Target, a TrbM/KikA/MpfK family conjugal transfer protein from Enterobacteriaceae: PCKTLACMVAKSGGEFGSVGDSDCSGSIADFFNIGKKNKHGFLPKHTADARKEFLRECSGAEQNTAAVSRVISMFGRIRKD

Starting antibody Fv: VH: EVQLQQSGPVLVKPGASVKISCKASGYTFTDDNMHWVRQSNGKSLEWIGRIDPKDGGTSYKHNFKDKASLTVDKSSSTAYMELHSLTSEDSAVYYCARWFLSYWGQGTTLTVSS VL: QAVVTQESALTTSPGETVTLTCRSSTGASPYLRSTNWVQEKPDHLFTGLIAGTLFRLPGVPARFSGSLIGDKAALTITGAQTEDEAIYFCALLYSDYVVFGGGTKLTVL

Backbone model:
Amino acid sequence: PCKTLACMVAKSGGEFGSVGDSDCSGSIADFFNIGKKNKHGFLPKHTADARKEFLRECSGAEQNTAAVSRVISMFGRIRKD
Amino acid sequence: EVQLQQSGPVLVKPGASVKISCKASGYTFTDDNMHWVRQSNGKSLEWIGRIDPKDGGTSYKHNFKDKASLTVDKSSSTAYMELHSLTSEDSAVYYCARWFLSYWGQGTTLTVSS
Amino acid sequence: QAVVTQESALTTSPGETVTLTCRSSTGASPYLRSTNWVQEKPDHLFTGLIAGTLFRLPGVPARFSGSLIGDKAALTITGAQTEDEAIYFCALLYSDYVVFGGGTKLTVL
């Protein structure tokens, strides 16, 4: 969870989201693979909540509360095809 | 709890090759790239390259492509850097460092002397 | 190839706020958003402080923070302590390689 948090924070700060940081590609995929859905389809708010809870498993998340909020605001509701 | 333990200091003659080890503990070795960095004369840092322990994929800074060869042994959680055709200009302290340069080994001093 | 520039030396006093900066010669602001900060203390003790420009690594004291200021990445120490006397390197993570700045020697008197 901490590696994923660090990678998503880096992505939130830059224009090169999917570009070039080979340290982070797996961790970024782990974040976007978290998704919630029901019979009617994808659930953006539940997905954001699940992603937030995953990031908060990192002990450093409490020291980076603004960064977690930024990541969830930017990416928490996004359906990755 | 994360530790990167490097092999000891090395003294060699010009033209030799040397292999520096970096044994990782306290995390899953295959989860993170391993970076290699050197520091000459206690001053500037130079990035040498990185290796992905999952598949052995490497990237090198252009000027180190013929100087360094990076490998891993997954079974021992150990990364290796082999340095070739050594000259006195290669005398430096060499470090392994985990992803984002978050955790560093203790350094391996290489002295190339005739 | 990009050159990464840092102040060569800065002096501060205990309790003061000091800001170290890191600039790329290319002006490539996406790479400034992947800036790492590393501390070198005596006897070759290297410790990561900030990753991804903004993320304070676990165990790093709260007085260290990372930010962007204009076209520079910045490391701010709020309430500097004598133990913060060290050399601080920034590193820009490019897609295929990493470039270090020359390091800033911080003296705390």
């Amino acid at each position: 969870p901490c590696k994923t948090l660090a990678c998503m924070v880096a992505k939130s700060g830059g224009e090169f989201g999917s570009v070039g940081d080979s340290d982070c590609s797996g961790s970024i995929a782990d974040f976007f693979n978290i998704g919630k859905k029901n019979k009617h389809g994808f659930l953006p708010k539940h997905t954001a909540d699940a992603r937030k809870e995953f990031l908060r498993e990192c002990s450093g998340a409490e020291q980076n509360t603004a960064a977690v909020s930024r990541v969830i605001s930017m990416f928490g509701r996004i359906r990755k095809d | 709890e994360v530790q990167l333990q490097q092999s000891g200091p090395v003294l060699v003659k010009p033209g030799a090759s040397v292999k520096i080890s970096c044994k990782a503990s306290g995390y899953t070795f295959t989860d993170d790239n391993m970076h290699w960095v050197r520091q000459s004369n206690g001053k500037s840092l130079e990035w040498i390259g990185r290796i992905d322990p999952k598949d052995g994929g490497t990237s090198y800074k252009h000027n180190f492509k013929d100087k360094a060869s990076l490998t891993v042994d997954k079974s021992s959680s150990t990364a290796y850097m082999e340095l070739h055709s050594l000259t006195s200009e290669d005398s430096a302290v060499y470090y392994c460092a985990r992803w984002f340069l978050s955790y560093w080994g203790q350094g391996t001093t290489l002295t190339v002397s005739s | 190839q990009a050159v990464v520039t840092q102040e060569s030396a800065l002096t501060t006093s205990p309790g003061e706020t000091v800001t170290l900066t890191c600039r790329s010669s290319t002006g490539a602001s996406p790479y400034l958003r992947s800036t790492n900060w590393v501390q070198e203390k005596p006897d070759h003790l290297f410790t990561g402080l900030i990753a991804g420009t903004l993320f304070r690594l676990p165990g790093v004291p709260a007085r260290f923070s990372g930010s962007l200021i204009g076209d520079k990445a910045a490391l701010t120490i709020t309430g500097a302590q004598t133990e913060d006397e060290a050399i601080y390197f920034c590193a820009l993570l490019y897609s295929d390689y990493v470039v270090f700045g020359g390091g800033t020697k911080l003296t705390v008197l």

The site comprised helical stretches within target residues 2–24, an intervening loop from Gly14 to Gly17, and a second patch between Cys58 and Arg70. Numbering is sequential along each chain. Antibody residues are marked heavy or light, and unmarked residues belong to the target. All structures and binding outcomes below came from computation, not experiment. Each step was compared with the parent, the best design up to that point. The starting antibody had no reliable pose.

## Step 1

Heavy Asn33→His and Trp99→Lys, with light Leu93→Lys and Ser95→Gln, were expected to hurt binding. The pose remained uncertain, so contacts offered no explanation.

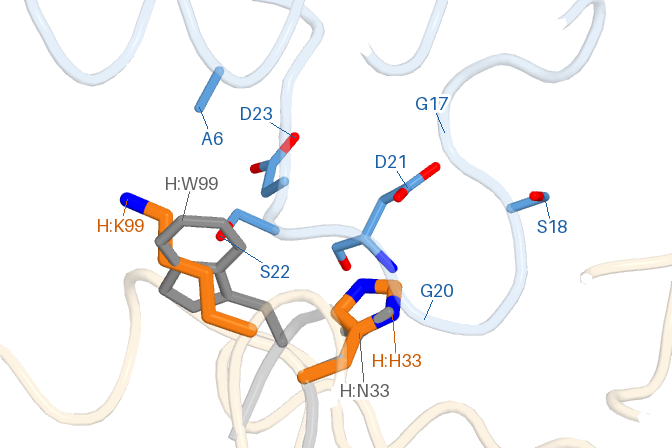
Heavy Trp99→Lys and Asn33→His near Ala6, Ser22 and Asp23, with the old binder overlaid on the new pose (old side chains gray, new orange, target blue). Each close-up shows one of several predicted models, with close polar atoms joined by dashes; the description keeps to bonds found in a majority of the models.

## Step 2

Light Leu93→Trp was expected to help and was kept. A defined pose emerged, with this CDR-L3 tryptophan against Phe16, Val19 and Gly20. Its broad ring probably suited the nonpolar surface, where glycine allows close approach.

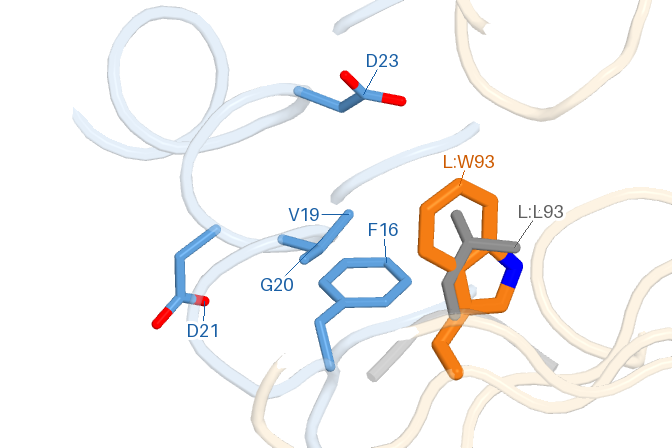
Light Leu93→Trp with Phe16, Val19 and Gly20.

## Step 3

Heavy Trp99→Phe, light Arg56→Leu and light Tyr94→Thr were together expected to help, giving a new parent. In CDR-H3, heavy residue 99 moved from Lys3, Ala6 and Asp23 to Cys2 and Lys3. Light Leu56 rested on Gln63 where arginine had hydrogen-bonded, and light Thr94 only grazed Gly17. No single mutation could be credited.

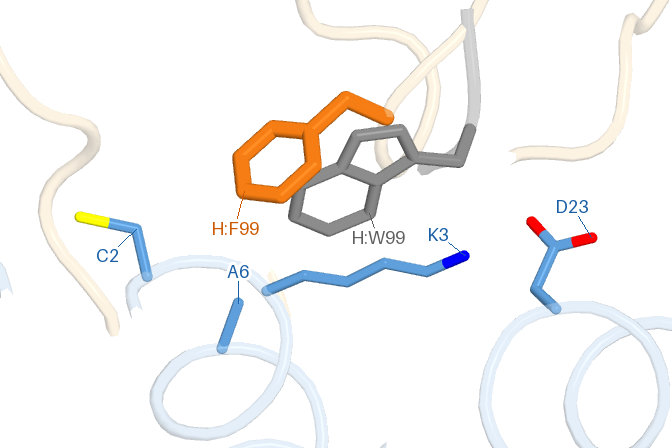
Heavy Trp99→Phe with Cys2, Lys3, Ala6 and Asp23.

## Step 4

Heavy Asn33→Trp with light Tyr97→Phe was expected to hurt greatly. The pose became unreliable. Heavy Asn33, in CDR-H1, had hydrogen-bonded to Ser22 and Asp23, whereas light Tyr97 had only brushed Val19, so replacing the small amide with a bulky ring was the likelier cause.

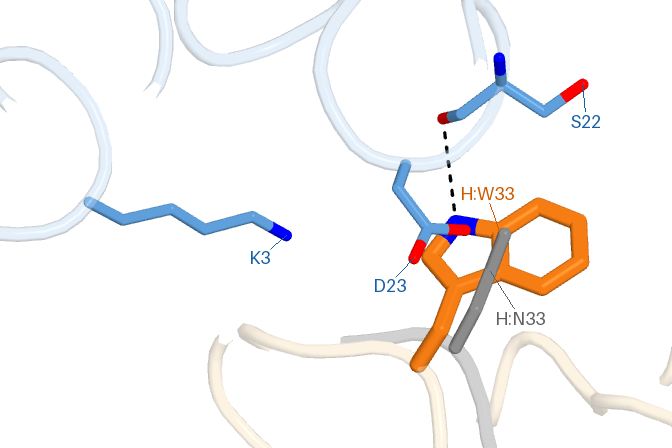
Heavy Asn33→Trp with Lys3, Ser22 and Asp23.

## Step 5

Light Arg33→Tyr, Thr94→Asn and Asp96→Tyr were expected to hurt. Packing replaced the salt bridge from light residue 33 to Glu15, and the other two positions lost their faint contacts. Light Trp93 also left Val19, and light Ser95 lost a hydrogen bond to Ser18, suggesting a loosened CDR-L3.

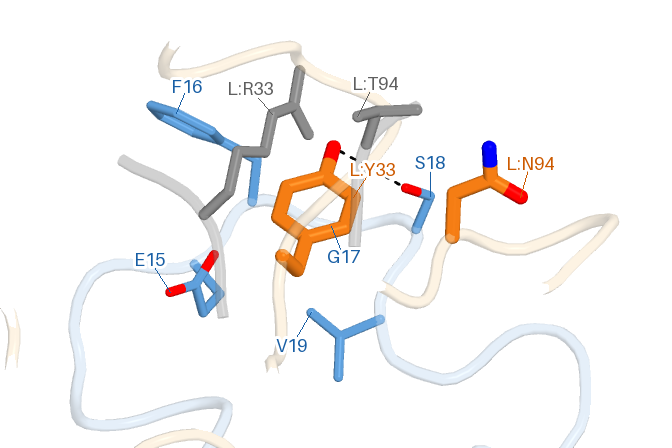
Light Arg33→Tyr and Thr94→Asn with target residues Glu15 to Val19.

## Step 6

On its own, light Leu56→Asp in CDR-L2 was expected to hurt badly. Its backbone hydrogen bond to Asn64 survived, but the packing on Gln63 did not. A short carboxylate may have been costly to shield from water where the longer leucine and arginine had been accommodated.

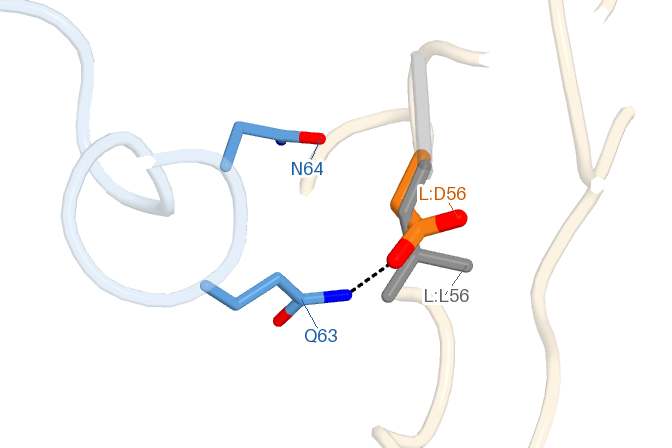
Light Leu56→Asp with Gln63 and Asn64.

## Step 7

Light Ser34→Ile and Tyr97→Ser were expected to help and were carried forward. In CDR-L1, light Ser34 had touched Phe16 and made a backbone hydrogen bond with Glu15. Isoleucine instead packed across Ala10, Gly14, Glu15 and Phe16, plausibly filling a nonpolar recess. Light residue 97 stayed marginal to Val19.

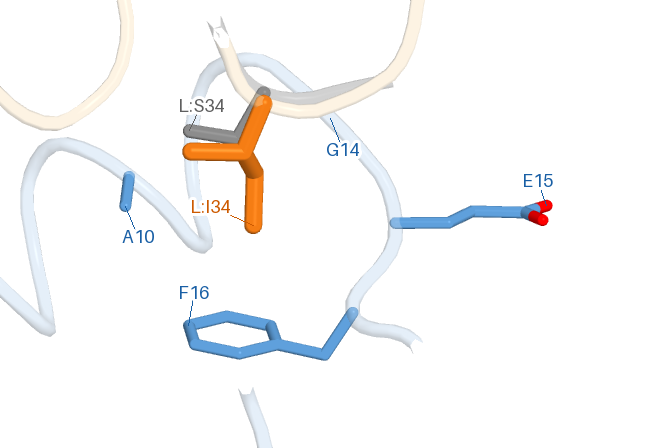
Light Ser34→Ile with Ala10, Gly14, Glu15 and Phe16.

## Step 8

Combining heavy Ser59→Asp with light Gly52→Asp, Leu56→Ile and Thr94→Glu was expected to hurt severely. No dependable pose remained. The new carboxylates replaced residues lying near Val19, Val9, Ala10 and Gly17, none of which offers a compensating charge, although the cause was not isolated.

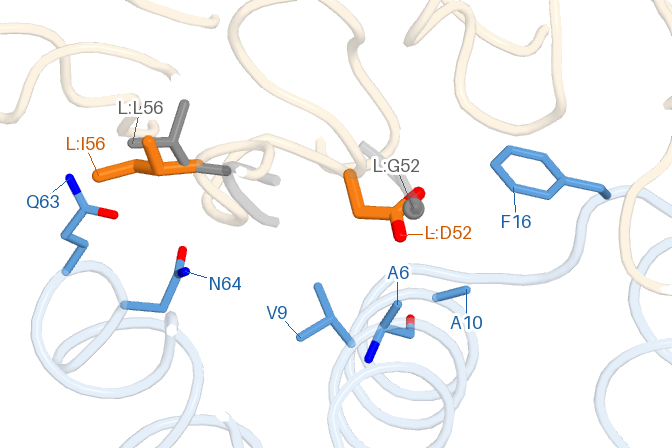
Light Gly52→Asp and Leu56→Ile with Val9, Ala10, Gln63 and Asn64.

## Step 9

Light Trp93→Leu was expected to hurt substantially. Tryptophan had covered Val19, Gly20 and Asp23, while leucine scarcely reached Gly20, and light Ile34 lost Gly14. As in step 2, the larger ring appeared to support the interface.

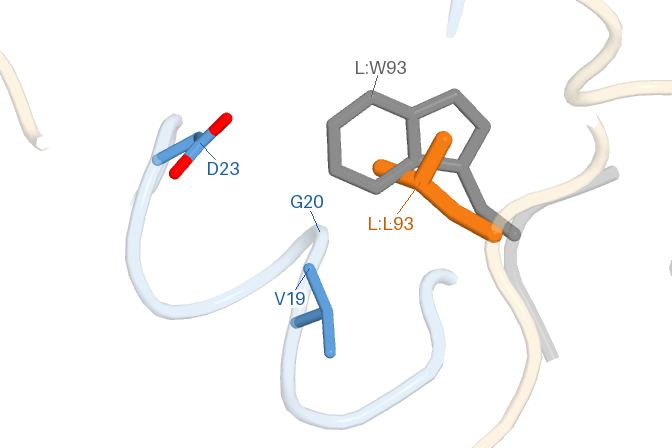
Light Trp93→Leu with Val19, Gly20 and Asp23.

## Step 10

Light Thr94→Met was expected to make little difference and was not kept. Threonine had skimmed Gly17, and methionine merely skimmed Ser18 as well, consistent with a peripheral position.

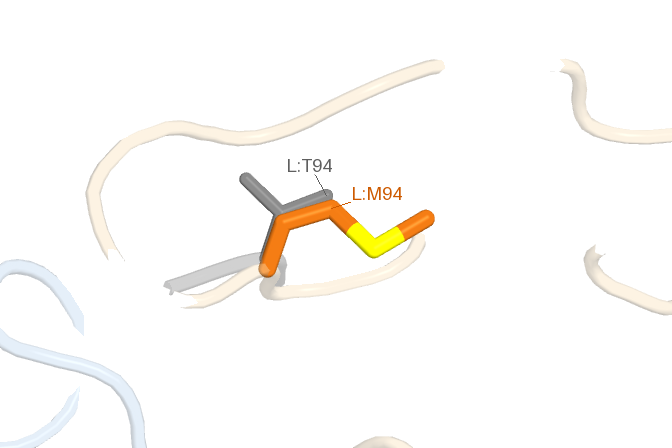
Light Thr94→Met, with no target residue close enough to be drawn.

## Step 11

Heavy Phe100→Asn, with light Ile34→His, Leu57→Lys and Ser95→Tyr, was expected to hurt considerably. Heavy Phe100 had packed on Ala6, Cys7 and Cys24, which asparagine hardly touched. Light His34 retained only Ala10 and Phe16, and light Lys57 left Gln63. Light Tyr95 kept the Ser18 hydrogen bonds and added packing on Gly17. Polar substitutions at nonpolar contacts probably outweighed that gain.

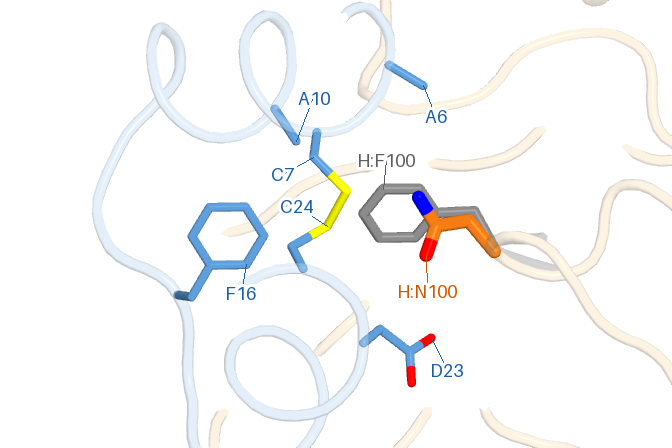
Heavy Phe100→Asn with Ala6, Cys7, Asp23 and Cys24.

## Step 12

Heavy Phe99→Trp and light Ile34→Gly, Thr94→Tyr and Ser95→Lys were jointly expected to hurt. Light Gly34 surrendered all of isoleucine's packing, a plausible cause. Heavy Trp99 lost Cys2, and light Tyr94 made no lasting contact. Light Lys95 still bonded to Ser18 through its backbone.

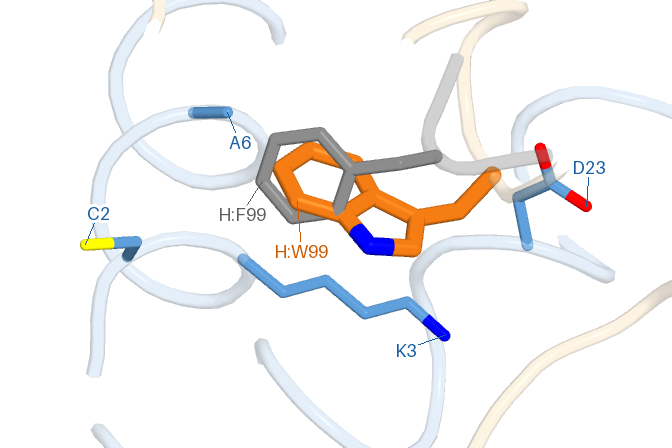
Heavy Phe99→Trp with Cys2, Lys3 and Ala6.

## Step 13

Light Gly52→Asn alone was expected to hurt sharply. Glycine had lain just beside Val9 and Ala10. Asparagine hydrogen-bonded to the Ala6 backbone and packed on Ala10, but light Ile34 lost Gly14. Despite the new contacts, there was probably too little room for this side chain.

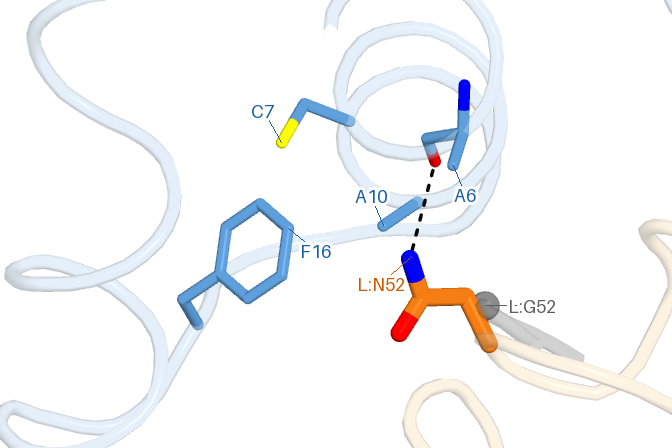
Light Gly52→Asn with Ala6, Cys7, Ala10 and Phe16.

## Step 14

Heavy Arg50→His, Phe99→Met and Phe100→Met, plus light Arg33→Gln, were expected to help, and all were retained. In CDR-H2, heavy His50 traded arginine's hydrogen bond to Ser22 for one to Asp23 and packed on Val19. The methionines covered less than the phenylalanines, heavy Met99 keeping Lys3 and heavy Met100 keeping Cys7 and Cys24. The Glu15 salt bridge was lost and thus appeared dispensable. The contacts only partly explained the gain.

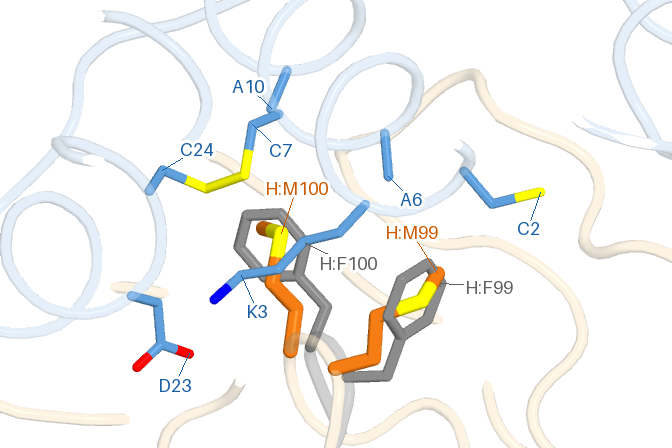
Heavy Phe100→Met and Phe99→Met with Lys3, Ala6, Cys7 and Cys24.

## Step 15

Light Phe55→Trp was expected to hurt a great deal. Both rings packed on Leu5, Ala6, Val9 and Asn64, so contacts did not explain the loss. The larger ring may have fitted poorly.

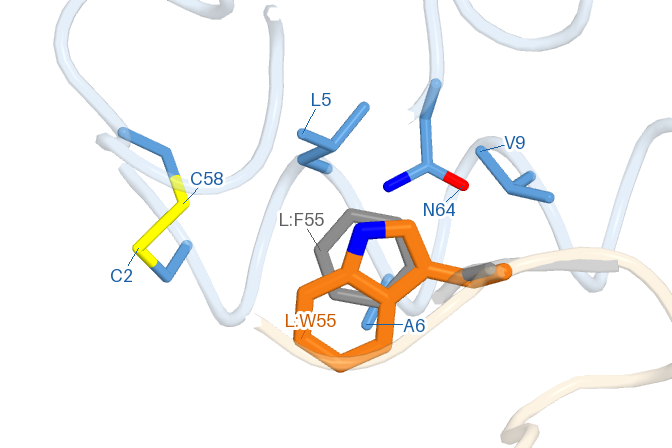
Light Phe55→Trp with Leu5, Ala6, Val9 and Asn64.

## Step 16

Heavy Met99→Phe and Leu101→Ile, with light Tyr31→Ser and Leu57→Ile, were expected to help and became the parent. Heavy Phe99 regained Cys2 and Ala6, while the other mutated positions made little or no contact. Elsewhere, light Leu54 reached Arg70, and backbone hydrogen bonds joined light Ile34 to Glu15 and light Gly59 to Gln63. Heavy His50 lost its bond to Asp23, and some heavy-chain contacts with Lys3 lapsed, suggesting a shift in seating.

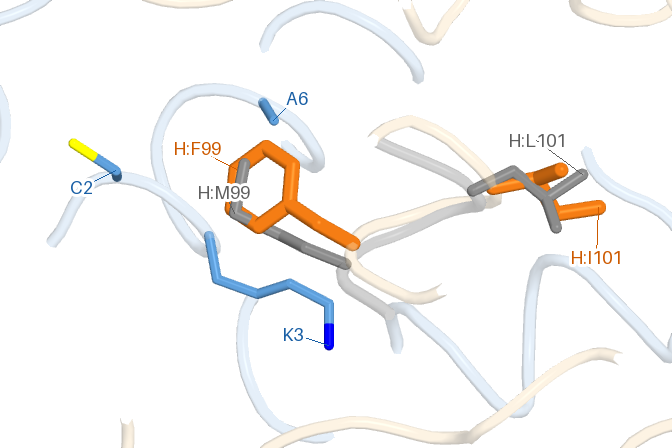
Heavy Met99→Phe and Leu101→Ile with Cys2, Lys3 and Ala6.

## Step 17

Heavy His50→Arg and Phe99→Trp, with light Leu32→Arg and Ile34→Val, were expected neither to help nor to hurt, so the parent stood. Heavy Arg50 exchanged Val19 packing for a Ser22 hydrogen bond. Heavy Trp99 and light Val34 largely reproduced the earlier packing, and light Arg32 kept the backbone bond to Glu15.

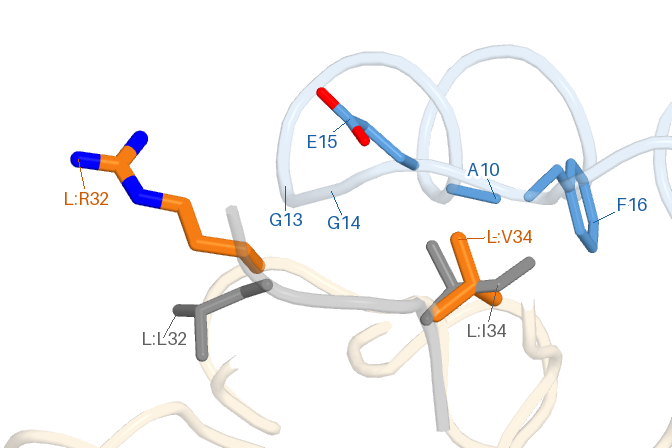
Light Ile34→Val and Leu32→Arg with Ala10, Gly14, Glu15 and Phe16.

## Final design and site preferences

The step 16 design was best overall, with a confident modelled interface and far better predicted binding than the start: VH: EVQLQQSGPVLVKPGASVKISCKASGYTFTDDNMHWVRQSNGKSLEWIGHIDPKDGGTSYKHNFKDKASLTVDKSSSTAYMELHSLTSEDSAVYYCARFMISYWGQGTTLTVSS VL: QAVVTQESALTTSPGETVTLTCRSSTGASPSLQITNWVQEKPDHLFTGLIAGTLFLIPGVPARFSGSLIGDKAALTITGAQTEDEAIYFCALWTSDSVVFGGGTKLTVL

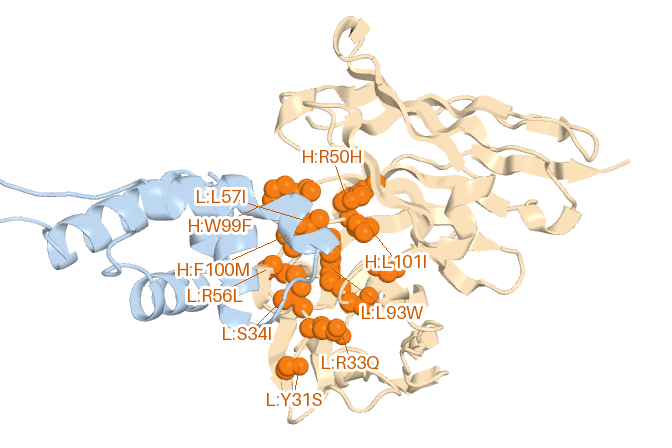
The final complex, with the target pale blue, the binder pale orange and side chains that differ from the start as orange spheres.

The predictions favored closely fitted nonpolar side chains. Single mutations gave the clearest support, pointing to tryptophan at light 93 over Val19 and Gly20, phenylalanine at light 55 against Leu5, Ala6 and Val9, glycine at light 52, and leucine over aspartate at light 56. Grouped mutations suggested isoleucine or valine at light 34 beside Ala10 and Phe16, a large hydrophobic residue at heavy 99 near Cys2 and Lys3, and methionine or phenylalanine at heavy 100 against Cys24.

Polar contacts completed the modelled interface. Heavy Asn33 bonded to Ser22 and Asp23, heavy His35 to Asp23, and heavy Asp32 paired with Lys3, while the light-chain backbone engaged Glu15, Ser18, Gln63 and Asn64. The predictions argued against enlarging light 52 or 55, shrinking light 93 and, less directly, placing bulk at heavy 33 or polar groups against the nonpolar patches.